# Mutating a minibinder against a Methanobrevibacter metal-binding protein

The target was a metal-binding protein from Methanobrevibacter.

Target sequence: MDNIDKVWDKLLKITNNLENMEAKIINIGTVETGMWTLLKCKYGCSNYGKSLGCPPYTPTADEMEKVLRCYDVGILLRTKDDMGTINKVVVDLEYFALDIEFFKAFALGAGRCKICERCNLSQCIHPKLHRPSMEACGIDVQTTAKNNGYNQMIGVENGEKFYYDYGLLLID

Starting binder: GSTIEEYKKAAKEIIESVKEKLKGSGIDSRDMRNAENLMKQLQKSKNPELAKQLFEAIISAVRRIIKKLEEAKEKN

All structures and binding outcomes here were predicted by computer, with no experiments behind them.

## S to T at position 45 and S to Y at position 60

Checked in silico, this pair looked like an upgrade and became the parent sequence. The binder's loop residue 45 kept its hydrogen bond to target D5. In helix 3, S60 had only grazed target N27 and T30, whereas Y60 lay against N27, G29 and T30 and hydrogen-bonded to the G29 backbone. The ring's reach probably helped, though neither mutation was tested alone.

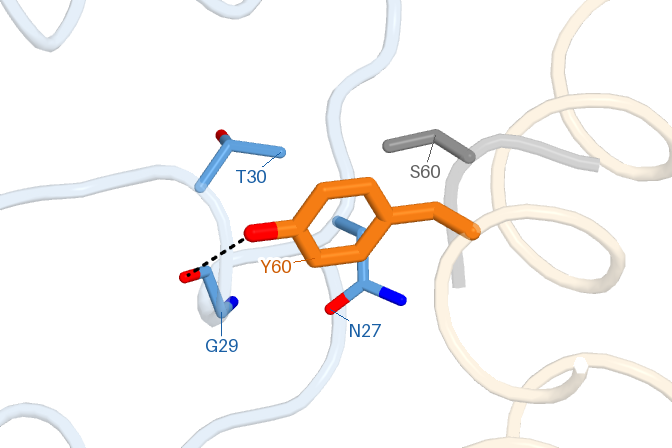
S to Y at position 60 beside target N27, G29 and T30, with the old side chain gray, the new one orange and target residues blue. Here and below, any dashes link polar atoms that lie close in one sampled model; some don't hold up in repeat predictions, and the text doesn't count them.

## L to F at position 50

This mutation yielded a much looser predicted binder. L50, in helix 3, had nestled against target D5, W8 and I25. Phenylalanine also reached target I4, but the binder shifted and its N34 lost a hydrogen bond to target D72, suggesting the ring fitted poorly.

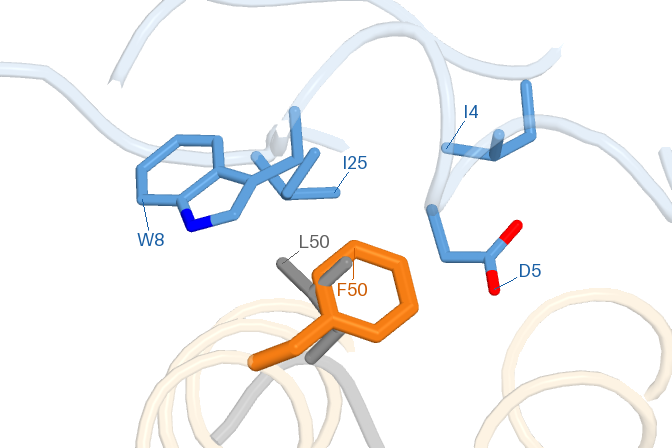
L to F at position 50, with target I4, D5, W8 and I25.

## L to M at position 50

Methionine made the binder far less potent than the parent sequence in the prediction, and no reliable binding arrangement emerged. Since it too is hydrophobic, the patch around target W8 and I25 seemed to need leucine's compact, branched shape.

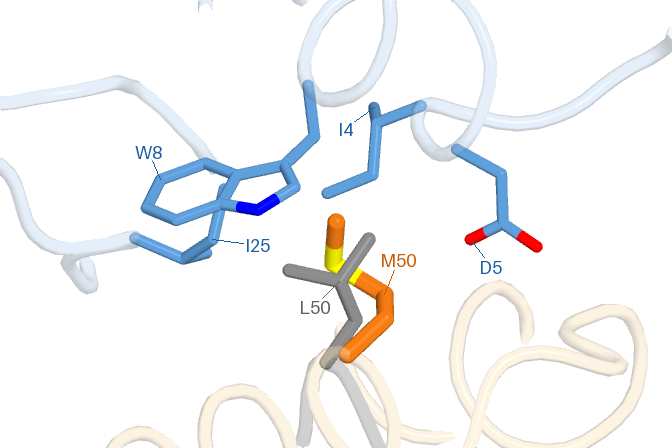
L to M at position 50, with target I4, D5, W8 and I25.

## L to F at position 38 and L to M at position 54

Grafting these onto the parent sequence greatly loosened its modelled grip. In helix 2, F38 added target I25 and I26 to leucine's contacts with N27 and V73. In helix 3, M54 traded target I25 for I4. Binder N34 lost its bond to target D72, so repacking may have disturbed the polar contacts, but either mutation could have been responsible.

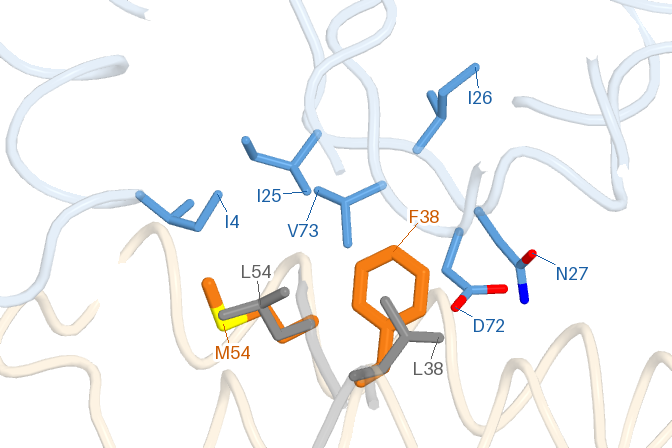
L to F at position 38 and L to M at position 54, with target I4, I25, I26, N27, D72 and V73.

## K to R at position 44 and K to T at position 46

This pair was flagged as a possible no-op for predicted affinity and was not kept. R44, ending helix 2, retained lysine's hydrogen bond to the target D2 backbone, with simple contact replacing the salt bridge. Loop residue 46 still bonded to target D5 through its own backbone.

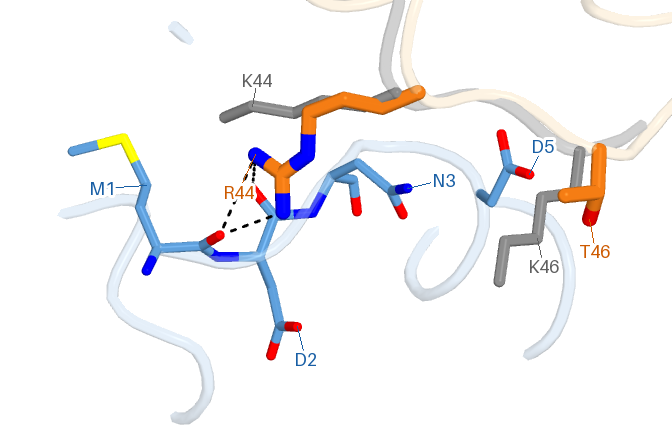
K to R at position 44 and K to T at position 46, with target M1, D2, N3 and D5.

## K to S at position 46

In silico, serine looked like a wash, and the parent sequence stayed. The bond to target D5 again survived, presumably because a backbone hydrogen bond does not require lysine's side chain.

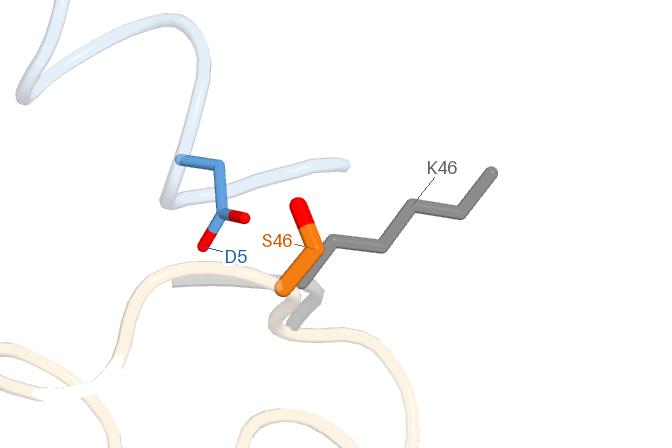
K to S at position 46, with target D5.

## N to R at position 37

This change produced a far weaker binder by prediction. N37, in helix 2, had touched and hydrogen-bonded to target D72. Arginine might seem a natural partner for aspartate, but the mutant could not be placed with confidence, perhaps because the side chain was too long.

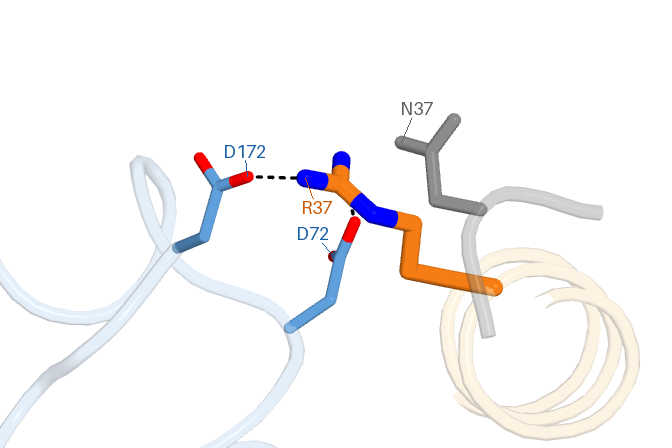
N to R at position 37, with target D72 and D172.

## Y to A at position 60 and A to E at position 61

These helix 3 mutations were expected to make the binder much less potent, and no trustworthy complex was found. Alanine removed the ring covering target N27, G29 and T30, while glutamate put a charge where A61 had just brushed N27. Either could have done the damage.

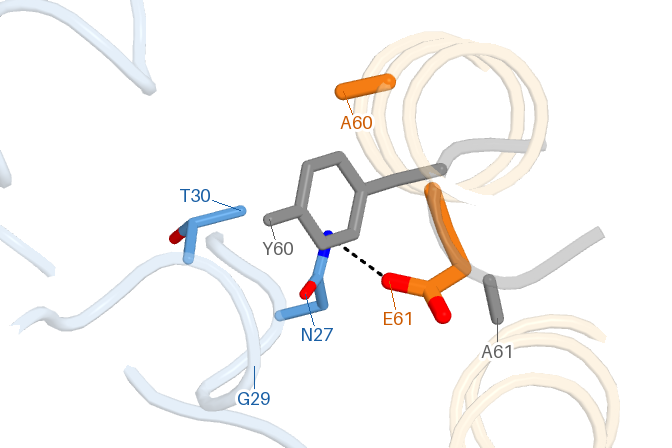
Y to A at position 60 and A to E at position 61, with target N27, G29 and T30.

## K to E at position 46 and Y to E at position 60

Adding both glutamates sharply weakened the computed grip. E46 kept the backbone bond to target D5, but E60 only skimmed target T30 and N147, losing tyrosine's packing and its bond to G29. The missing ring was the likelier cause, although a negative charge near D5 may have contributed.

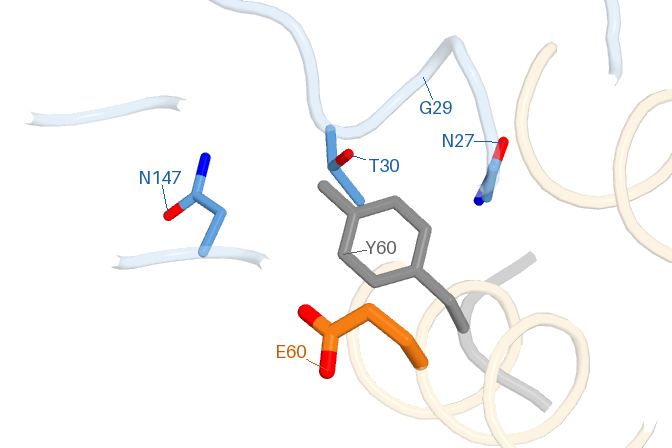
Y to E at position 60, with target N27, G29, T30 and N147.

## N to F at position 47 and L to W at position 54

The flag here was a possible loss of predicted affinity. Loop residue N47 had hardly met target D5 and W8, while F47 rested against both and D9. W54 added target I4 and V73 to leucine's I25 contact. However, binder L38 lost target V73 and binder N34 lost its bond to D72, so the added bulk may have displaced helix 2.

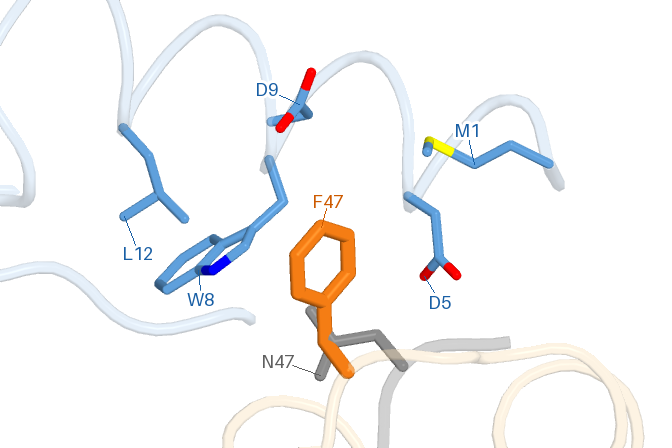
N to F at position 47, with target M1, D5, W8, D9 and L12.

## N to S at position 34 and R to F at position 64

Computationally, this looked like a major downgrade. S34, in helix 2, preserved the hydrogen bonds to target N27 and D72 but no longer packed against D72. F64, in helix 3, gave up arginine's bond to the target G29 backbone and leaned on acidic E32, a poor partner for a nonpolar ring. The binder's K46 also lost its bond to target D5. The separate effects remained unclear.

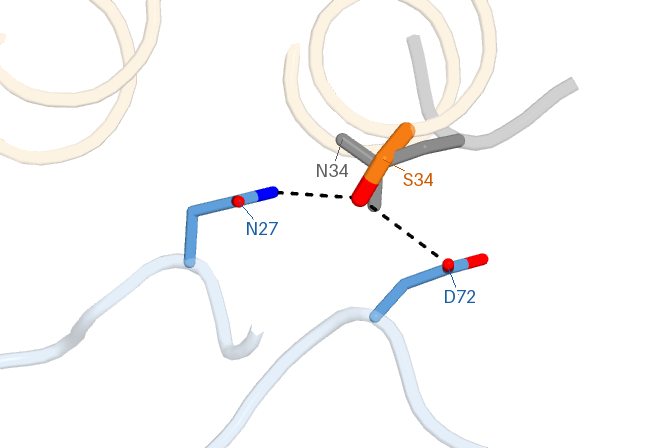
N to S at position 34, with target N27 and D72.

## N to R at position 34 and R to S at position 64

This pair gave a predicted binder about equal to the parent sequence and was not adopted. R34 lost the bond to target N27 but formed a salt bridge with D72, bonded to the L68 and Y71 backbones, and touched I28 and G29. S64 made no lasting contact. A gain may have offset a loss, or both changes may have mattered little.

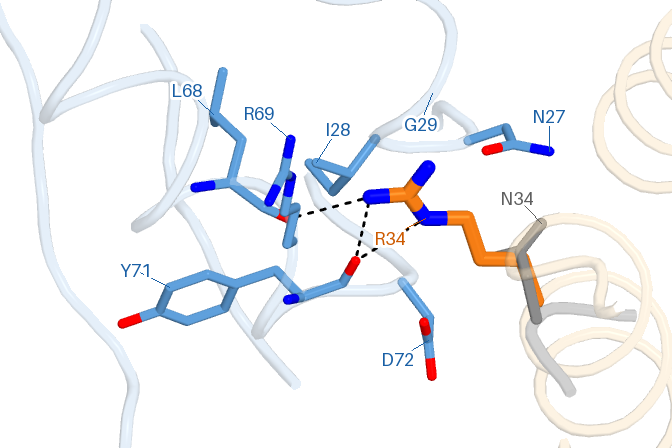
N to R at position 34, with target N27, I28, G29, L68, R69, Y71 and D72.

## L to F at position 50 and L to F at position 54

The mutant was predicted to be far less potent, with no dependable placement on the target. Both leucines had contacted target I25, and neighboring rings plausibly overcrowded that patch. F50 had already fared badly alone, so this said little about F54.

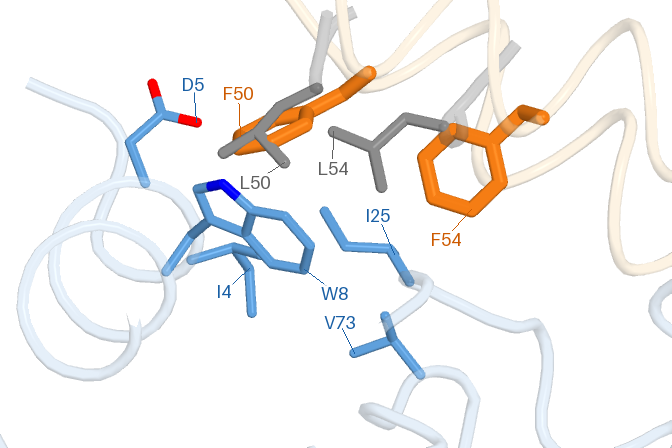
L to F at positions 50 and 54, with target I4, D5, W8, I25 and V73.

## Q to Y at position 41

Introducing tyrosine improved the modelled grip, and this mutant became the parent sequence. Q41, in helix 2, had touched only target I4. Y41 also reached V73, F102 and D172, hydrogen-bonding to the last. A ring with a polar tip apparently suited this hydrophobic patch with an acidic edge, outweighing losses such as binder K44's salt bridge to target D2.

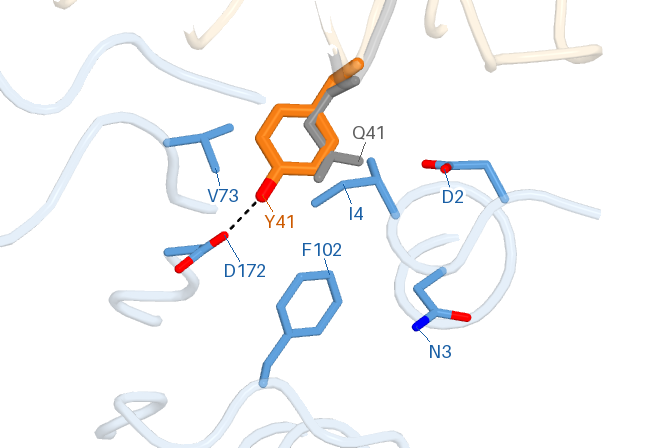
Q to Y at position 41, with target D2, N3, I4, V73, F102 and D172.

## N to K at position 37

Lysine was flagged for a large predicted affinity loss. It replaced asparagine's hydrogen bond to target D72 with salt bridges to D72 and D172, but binder N34 lost its bond to D72, and binder A57 its backbone bond to target N27. As with arginine, a long cation seemed to fit badly despite the complementary charge.

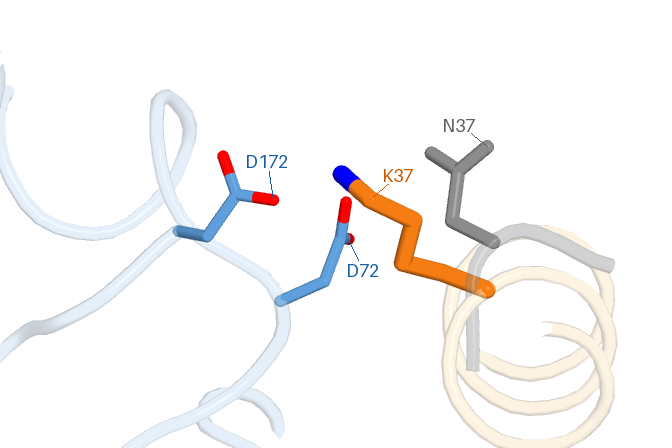
N to K at position 37, with target D72 and D172.

## N to G at position 34

Checked by computation, glycine looked like a downgrade. It gave up asparagine's hydrogen bonds to target N27 and D72 and scarcely reached either. Glycine also tends to destabilize helices, which may have added to the cost.

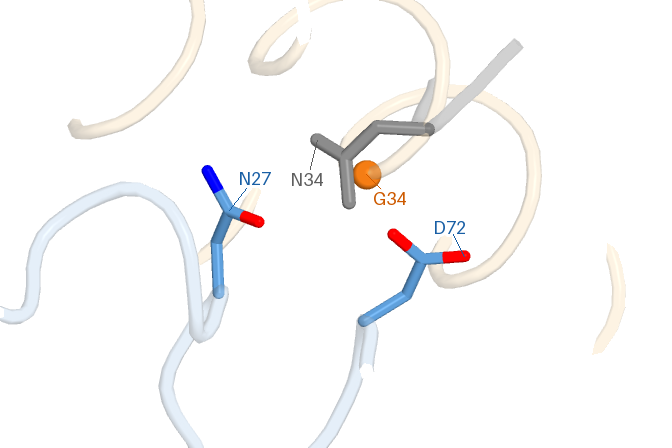
N to G at position 34, with target N27 and D72.

## What this target wants from a binder

The best design carried Q to Y at position 41, S to T at position 45 and S to Y at position 60. It was predicted to bind far better than the starting binder, with a confidently modelled interface.

Final binder: GSTIEEYKKAAKEIIESVKEKLKGSGIDSRDMRNAENLMKYLQKTKNPELAKQLFEAIIYAVRRIIKKLEEAKEKN

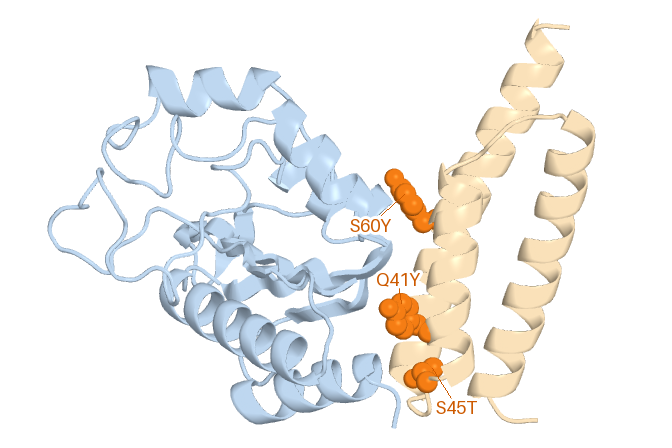
The final complex, with the target pale blue, the binder pale orange and the mutated side chains as orange spheres.

The predictions favored tyrosine at binder position 41, against target I4, V73, F102 and D172, and at 60, over N27, G29 and T30, although position 60 was never changed alone. Between them, they favored leucine at 50, against target I4, D5, W8 and I25. Leucines at 38 and 54 also remained the best-supported choices, with replacements tried only in pairs.

Near target D72, the predictions favored short, neutral N37 and a hydrogen-bonding side chain at 34, either asparagine or, alongside S64, arginine. Binder T45 and the backbone of residue 46 held target D5, while 44 and 46 tolerated some substitution.

The predictions argued against long cations at 37, glycine at 34, removing the ring at 60 and swapping the interface leucines for longer or bulkier residues. Extra contacts at a mutated position often came with lost hydrogen bonds elsewhere and weaker predicted binding.